# Side-chain replacements in a nanobody designed against a DUF4440 protein

The target is a DUF4440 domain-containing protein from Hyellaceae. Its binding site spans helices, strands and loops, and mixes aromatic and aliphatic side chains with charges of both signs.

Target sequence: MKISDEDFNELKDLEEKLWKAETRFDKNWMNKVLSSDFFEIGRSGKTYTREMTICCEPSEIPADLPLSNFKVSLIREDIAQVTYISSVNYQDGLEKGLRSSLWSKQSGEWKLEFHQGTPLYSAE

Starting nanobody (VHH) sequence: QVQLVESGGGLVRTGGSLRLSCAASGSIFSGNPMKWYRQAPGLQREWIATIDNEGNVRYASSVEGRFTGSRENEETVYLYLNNLEPEDTAVYYCEVQYGSYGISYWGQGTQVTVSS

Structure prediction before any mutation:
Amino acid sequence: MKISDEDFNELKDLEEKLWKAETRFDKNWMNKVLSSDFFEIGRSGKTYTREMTICCEPSEIPADLPLSNFKVSLIREDIAQVTYISSVNYQDGLEKGLRSSLWSKQSGEWKLEFHQGTPLYSAE
Amino acid sequence: QVQLVESGGGLVRTGGSLRLSCAASGSIFSGNPMKWYRQAPGLQREWIATIDNEGNVRYASSVEGRFTGSRENEETVYLYLNNLEPEDTAVYYCEVQYGSYGISYWGQGTQVTVSS
Repeated sequence: MKISDEDFNELKDLEEKLWKAETRFDKNWMNKVLSSDFFEIGRSGKTYTREMTICCEPSEIPADLPLSNFKVSLIREDIAQVTYISSVNYQDGLEKGLRSSLWSKQSGEWKLEFHQGTPLYSAE
Repeated sequence: QVQLVESGGGLVRTGGSLRLSCAASGSIFSGNPMKWYRQAPGLQREWIATIDNEGNVRYASSVEGRFTGSRENEETVYLYLNNLEPEDTAVYYCEVQYGSYGISYWGQGTQVTVSS
């Protein structure tokens, strides 16, 4: 099943906005984008509810944009799995991660259902 | 509201010791890894230790063997500074990471001054 260019570009724009402080900390925007049952798993293994994700305090998000290796796999017409590599410039160094997001399209709008990141470590 | 509060800094003589603490109030930070940094005047902020959810600690080579980190509970970590030298003079900061999208929070810092 092939995603349209329109949906691909829309999902990429939405995902990248989650990595920008101006949209990530905009509660109105987050309430529109996150599904009612949204949750995420952070790099520490901690689970964050929708409310925890929306109601956090503003901060810097030192991520490189555009997101690299951005791919979309349509599981169904209205369900997309998004994967990419994140690059975050923490004070103690650059951290790359593999990211997976699950989006659903309801009433013509993509909603984020789930997000998880796995840190990439050098092979040792 | 999220608050990170460092404390325990002060003036100490060369060879002295201090215990710094960082408390992450607001419950939403329970169990997250916490990191210690320092910044001397005119220098870039330097990472010095990371204390993970389970209390395991990783150190920068510049402080290994002299500084000891520990986790008191899900919201509080300590950094024990031993055998302090004038070059350890800095503002010491803690950082906690939150969520999945590269978010982190910082405290205001605590001043450590080591006199000769």

All structures and binding effects are model predictions, and experiments might show otherwise. Numbering is sequential along each chain and follows no antibody scheme. Every replacement is in the binder, and each mutant is built on and compared with the baseline, the best design so far.

## 1. p.Tyr98Phe

Replacing Tyr98 in CDR3 with phenylalanine leaves predicted binding about the same. The hydrogen bond to the backbone of target Met52 disappears with the hydroxyl, but the ring still rests against target Tyr48 and Cys56 and now also against Met52 and Thr53. The bond appears dispensable, and the baseline keeps Tyr98.

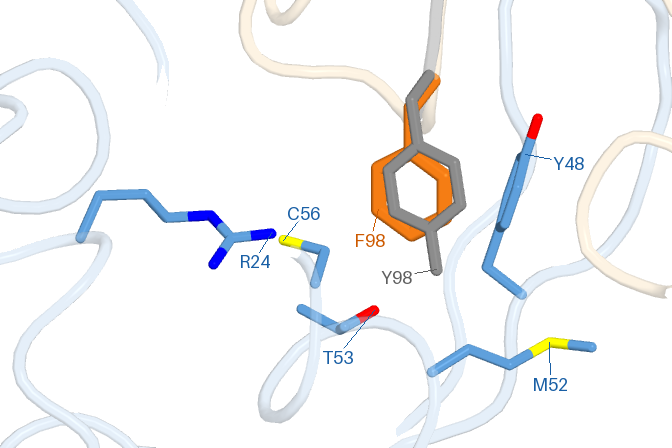
The p.Tyr98Phe replacement, with the old side chain gray, the new one orange, and target residues including Tyr48, Met52 and Cys56 blue. The close-ups each come from a single predicted structure, whose polar contacts are dashed; the text follows the consensus of the predictions, so the two can differ.

## 2. p.Tyr101Arg

The CDR3 mutant p.Tyr101Arg is predicted to bind better. Tyrosine lies against target Leu18, Trp19 and His115 and hydrogen-bonds to the histidine. Arginine keeps that packing, trading the bond for a salt bridge with target Glu15 and a hydrogen bond to target Tyr84. Its long stem probably suits the nonpolar surface while its charged tip reaches the polar partners. Arg101 joins the baseline.

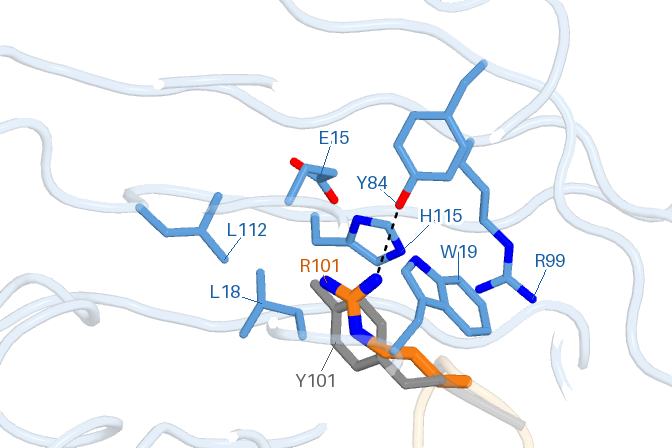
The p.Tyr101Arg replacement among target Glu15, Leu18, Trp19, Tyr84 and His115.

## 3. p.Ser100Pro

For p.Ser100Pro in CDR3, the predicted effect is negative. Proline retains the backbone hydrogen bond to target Arg99 and contacts target Glu40, Ile41, Gly42 and Tyr48, but cannot donate serine's hydrogen bond to Glu40. Broader packing apparently does not make up for that loss, and proline may also constrain the loop. Ser100 stays.

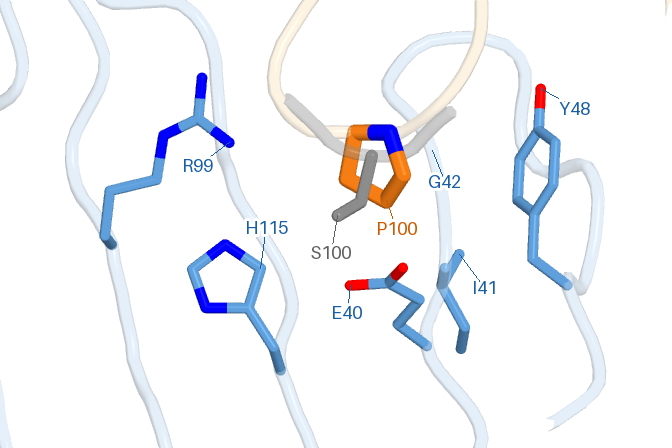
The p.Ser100Pro replacement beside target Glu40, Gly42, Tyr48 and Arg99.

## 4. p.Phe29Tyr

The predicted effect of p.Phe29Tyr in CDR1 is neutral. Phenylalanine has no lasting contact with the target, and tyrosine only grazes target Lys46 and Glu57, so the added hydroxyl seems to find no useful partner. The baseline is unchanged.

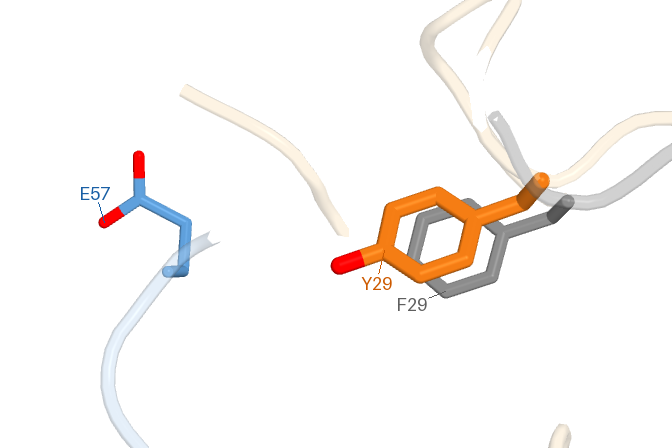
The p.Phe29Tyr replacement with target Glu57.

## 5. p.Tyr98Val

With p.Tyr98Val, the nanobody is expected to bind about as well as the baseline. Valine gives up tyrosine's contacts with target Met52 and Cys56 and scarcely reaches target Tyr48. Among other shifts, binder Ile28 settles against target Tyr48 and Met52, which may compensate for the missing ring. Tyr98 is retained.

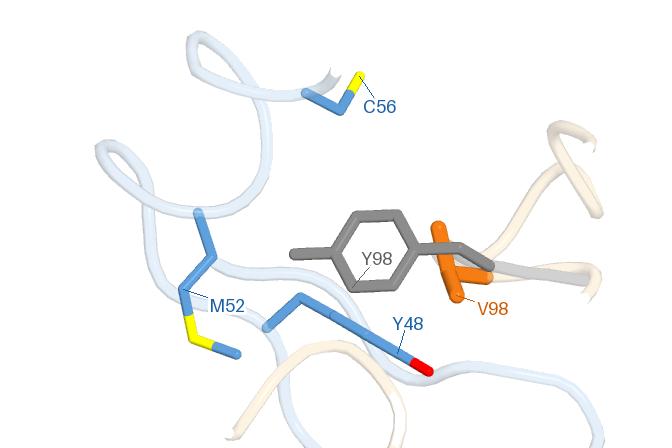
The p.Tyr98Val replacement with target Tyr48, Met52 and Cys56.

## 6. p.Asn32Ser/p.Gln97Glu/p.Ser100Asp/p.Ile103Val

This mutant of CDR1 and CDR3 is a much poorer predicted binder. Binder Glu97 and Asp100 form salt bridges with target Arg43 and Arg99, respectively. Binder Ser32 hydrogen-bonds to target Lys46 instead of Tyr48, and binder Val103 still meets target Phe25.

However, position 100 loses its bond to target Glu40, and binder Arg101 loses target Glu15 and Tyr84. An acid near Glu40 may unsettle the loop, although no single replacement can be blamed. None is kept.

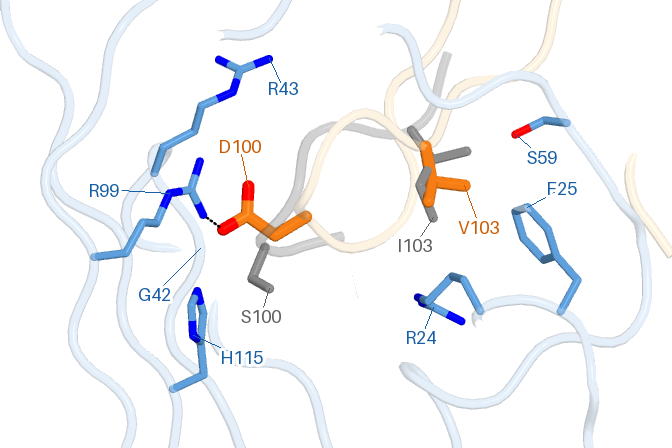
The p.Ser100Asp/p.Ile103Val replacements with target Phe25, Gly42 and Arg99.

## 7. p.Ile28Val

Predicted binding is essentially unchanged by p.Ile28Val in CDR1. Isoleucine makes only glancing contact with target Lys46 and Cys55, and valine with Lys46 alone, so the shorter side chain probably has little to lose. Ile28 remains.

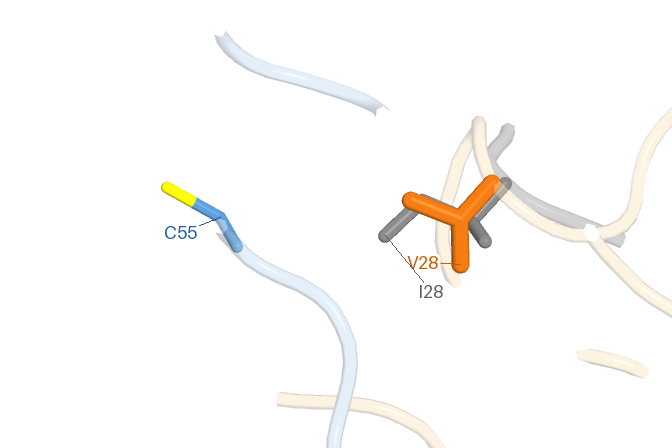
The p.Ile28Val replacement with target Cys55.

## 8. p.Glu95Val

The CDR3 mutant p.Glu95Val is predicted to bind much like the baseline. Glutamate only brushes target Tyr90, and valine has no consistent target partner. Gains and losses elsewhere may cancel: binder Trp47 gains a backbone hydrogen bond to target Gln91, for example, while binder Gln97 loses its bond to target Arg43. Glu95 stays.

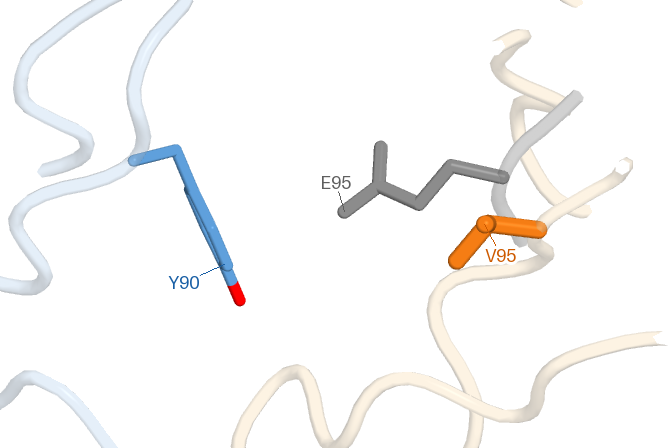
The p.Glu95Val replacement with target Tyr90.

## 9. p.Ser100Thr

The p.Ser100Thr mutant is expected to be a stronger binder. Threonine preserves serine's hydrogen bond to target Glu40 and its backbone bond to target Arg99, and adds packing against target His115. The likely advantage is a methyl group that fills space without sacrificing the hydroxyl. Elsewhere, binder framework residues Arg45 and Trp47 gain backbone bonds to target Gln91, while CDR1 loses bonds to target Lys46 and Tyr48. Thr100 is carried forward.

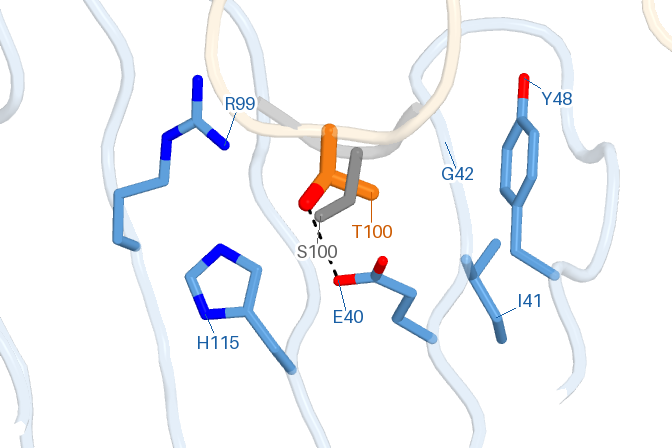
The p.Ser100Thr replacement beside target Glu40, Arg99 and His115.

## 10. p.Ser30Thr/p.Thr100Ile/p.Ile103Val/p.Tyr105Asn

The predicted effect of these CDR1 and CDR3 replacements is strongly negative. Binder Ile100 touches target Glu40 without hydrogen-bonding to it, and binder Asn105 abandons tyrosine's contact with target Glu57. Binder Thr30 gains a bond to target Lys46, and binder Val103 exchanges target Ile61 for Cys56. Losing the hydroxyl at position 100 plausibly contributes, but its share is not isolated. The baseline stands.

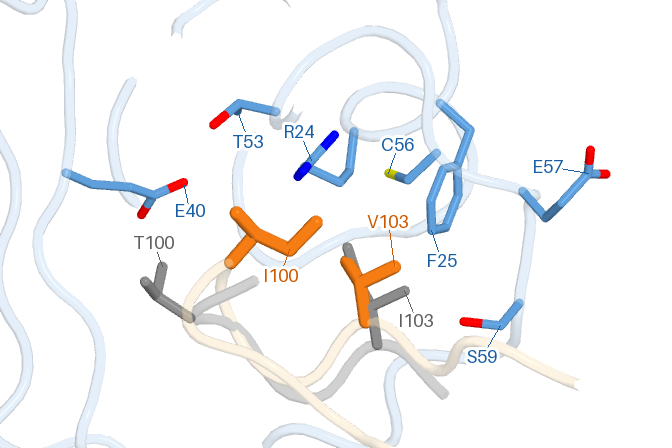
The p.Thr100Ile/p.Ile103Val replacements with target Arg24, Phe25, Glu40, Thr53 and Cys56.

## 11. p.Asn32Gly/p.Pro33Ile/p.Gln97Glu/p.Arg101Tyr

This combination is predicted to bind far worse. Restoring binder Tyr101 removes the links to target Glu15 and Tyr84. Binder Glu97 trades target Tyr90 for a salt bridge with target Arg43, while in CDR1 Gly32 loses touch with the target and Ile33 meets target Ser44. Given mutant 2, the reversion at 101 probably explains part of the decline. The set is discarded.

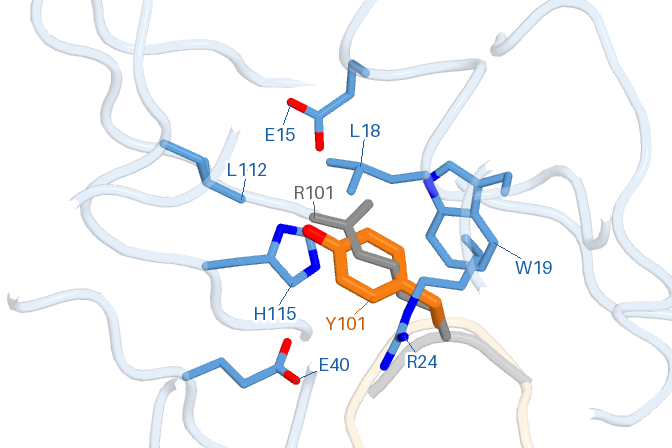
The p.Arg101Tyr replacement among target Glu15, Leu18, Trp19 and His115.

## 12. p.Gly31Asn

The CDR1 mutant p.Gly31Asn is a poorer predicted binder. Glycine's faint contact with target Ser44 vanishes, and asparagine finds no substitute. Binder Arg45 and Trp47 also release target Gln91, which suggests a shift in how the nanobody sits, since the local contacts explain little. Gly31 is retained.

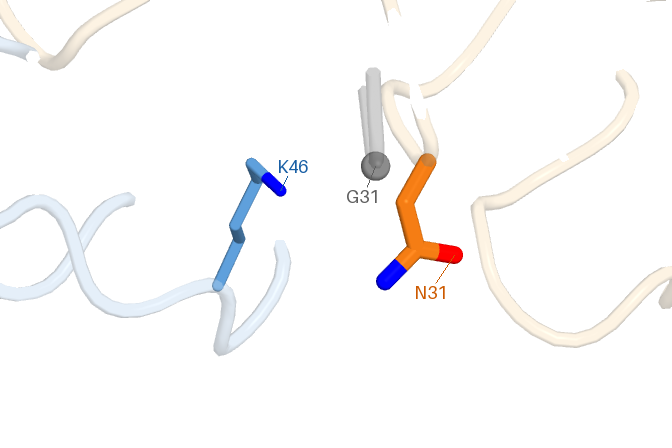
The p.Gly31Asn replacement with target Lys46, the old binder superimposed on the new pose.

## 13. p.Asn32His

With p.Asn32His in CDR1, the nanobody is expected to be a much weaker binder. Asparagine lightly contacts target Arg43, Ser44 and Tyr48, whereas histidine hydrogen-bonds to Tyr48. Binder Arg58 loses its packing against target Asp92, but the contacts do not account for so large a decline. The baseline keeps Asn32.

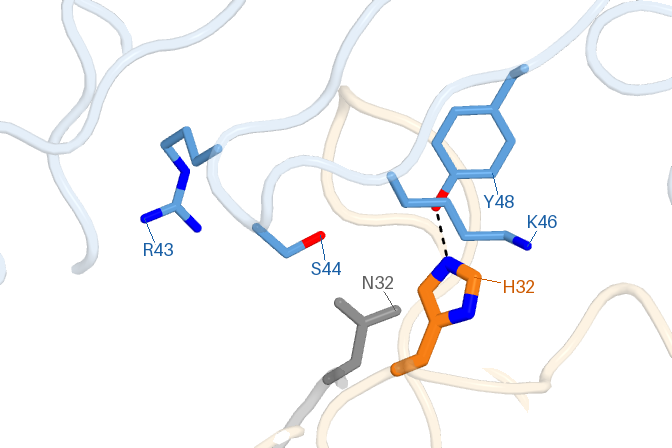
The p.Asn32His replacement with target Arg43, Ser44, Lys46 and Tyr48.

## 14. p.Ile28Arg

The p.Ile28Arg mutant is predicted to bind worse. Isoleucine's packing against target Lys46 gives way to a backbone hydrogen bond, and binder Trp47 loses target Gln91. Because valine is tolerated here, the cost may come from placing a long, positive side chain near a lysine. Ile28 stays.

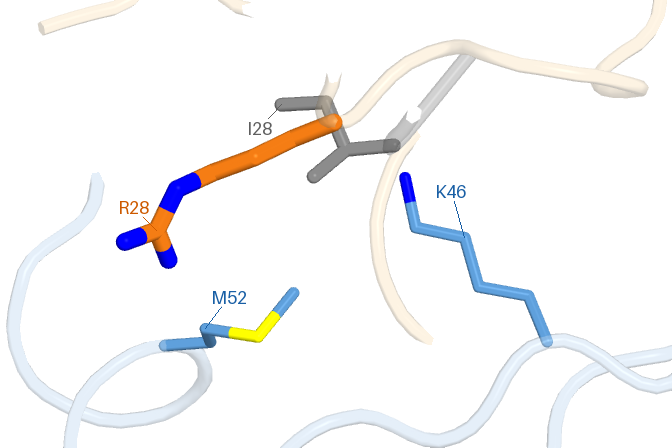
The p.Ile28Arg replacement with target Lys46 and Met52.

## 15. p.Ser27Asn/p.Ile28Leu/p.Arg58Lys/p.Gly102Asp

Together, these replacements across all three CDRs have a large negative predicted effect. Binder Asn27 and Leu28 remain near target Lys46, while binder Lys58 lacks arginine's salt bridge and packing with target Asp92. Binder Gly102 skims target residues including Trp19, Val88 and Tyr90, whereas aspartate presses against Val88 and forms salt bridges with target Arg43 and Arg99. Burying a charge there may cost more than it returns, but the causes cannot be separated. None is adopted.

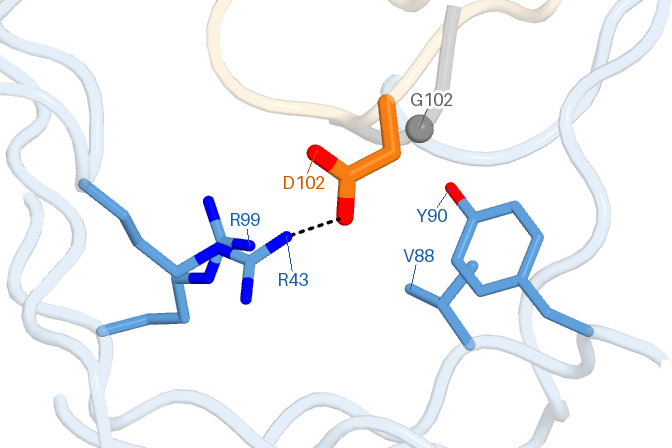
The p.Gly102Asp replacement among target Arg43, Val88, Tyr90 and Arg99.

## 16. p.Thr100Lys

The p.Thr100Lys mutant is a far poorer predicted binder. It cannot be placed reliably on the target, so its contacts are uncertain. Threonine fits against target Glu40, Arg99 and His115, and lysine is probably too long for that space, even though its charge complements the glutamate. Thr100 remains.

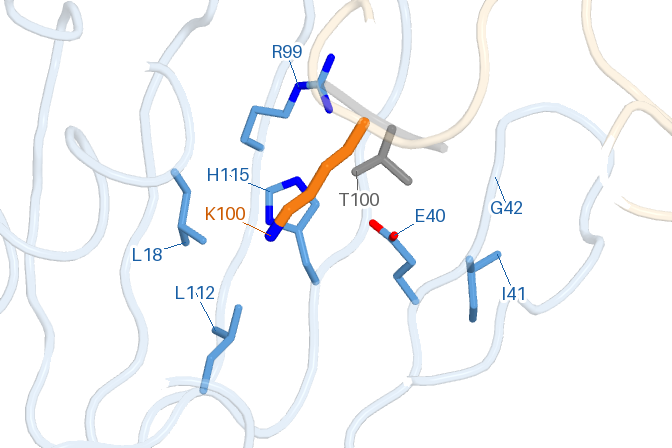
The p.Thr100Lys replacement with target Glu40, Arg99 and His115.

## 17. p.Asn32Leu/p.Asn53Asp/p.Gln97Arg/p.Ser104Val

The predicted effect of this combination is positive. In CDR3, Arg97 loses glutamine's hydrogen bond to target Tyr90 but stays against the ring and gains a salt bridge with target Asp92. Binder Val104 keeps the backbone bond to target Ser59, adds a main-chain bond with target Glu60, and nestles against target Pro62 and Tyr90.

Binder Leu32 replaces asparagine's faint contacts with packing against target Lys46, while position 53 in CDR2 remains off the interface. Charge pairing and added nonpolar contact plausibly help, though no replacement can be credited alone. All four enter the baseline.

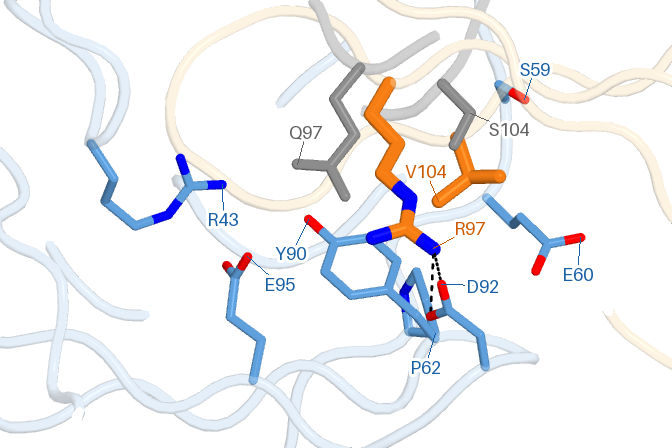
The p.Gln97Arg/p.Ser104Val replacements with target Ser59, Glu60, Pro62, Tyr90 and Asp92.

## 18. p.Gly99Thr

The CDR3 mutant p.Gly99Thr is expected to be a weaker binder. Glycine's backbone hydrogen-bonds to target Tyr48, whereas threonine merely leans against that residue. A branched side chain may prevent the close approach or backbone shape that the bond needs. Gly99 is kept.

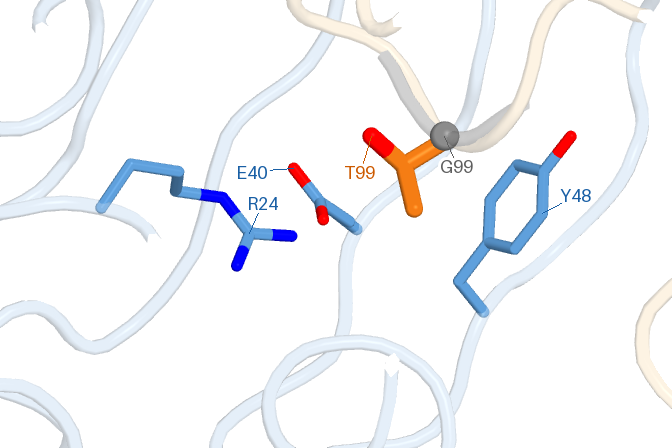
The p.Gly99Thr replacement with target Arg24, Glu40 and Tyr48.

## The resulting design

The best design overall is mutant 17, which carries p.Asn32Leu/p.Asn53Asp/p.Gln97Arg/p.Ser100Thr/p.Tyr101Arg/p.Ser104Val. It is predicted to bind far better than the starting nanobody, and its interface is modelled with confidence.

Final sequence: QVQLVESGGGLVRTGGSLRLSCAASGSIFSGLPMKWYRQAPGLQREWIATIDDEGNVRYASSVEGRFTGSRENEETVYLYLNNLEPEDTAVYYCEVRYGTRGIVYWGQGTQVTVSS

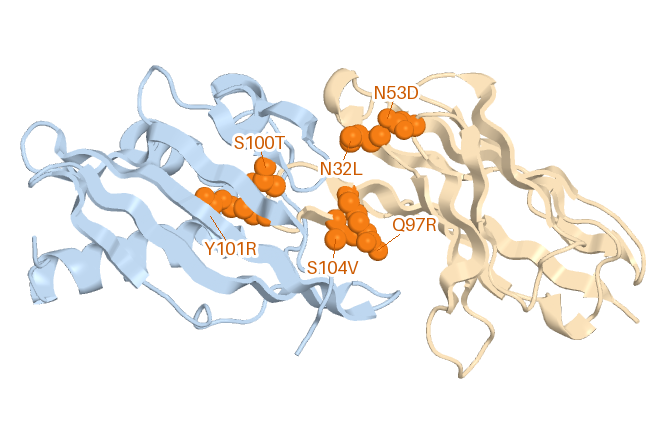
The final complex, with the target pale blue, the binder pale orange, and side chains that differ from the start shown as orange spheres.

## What this target wants from a binder

The predictions favor an interface carried by CDR3, with the clearest evidence at binder positions 100 and 101. Position 100 does best with a small hydroxyl-bearing side chain that bonds to target Glu40, threonine ahead of serine. Position 101 favors arginine, which lies along target Leu18, Trp19 and His115 and reaches target Glu15 and Tyr84. Glycine at binder position 99 preserves the backbone bond to target Tyr48.

Binder Arg97 paired with target Asp92, binder Val104 against target Pro62 and Tyr90, and binder Leu32 against target Lys46 are favored as a group, together with binder Asp53. Position 98 of the binder is more permissive, accepting phenylalanine or valine with little predicted change.

The predictions disfavor proline or lysine at binder position 100, threonine at 99, arginine at 28, asparagine at 31 and histidine at 32. Acidic residues at binder positions 97, 100 and 102 appear only in combinations predicted to bind far worse, despite their salt bridges to target Arg43 or Arg99. A new polar contact is therefore not enough in itself, and the favored designs add contacts while preserving the fit of CDR3 around target Glu40, Tyr48 and His115.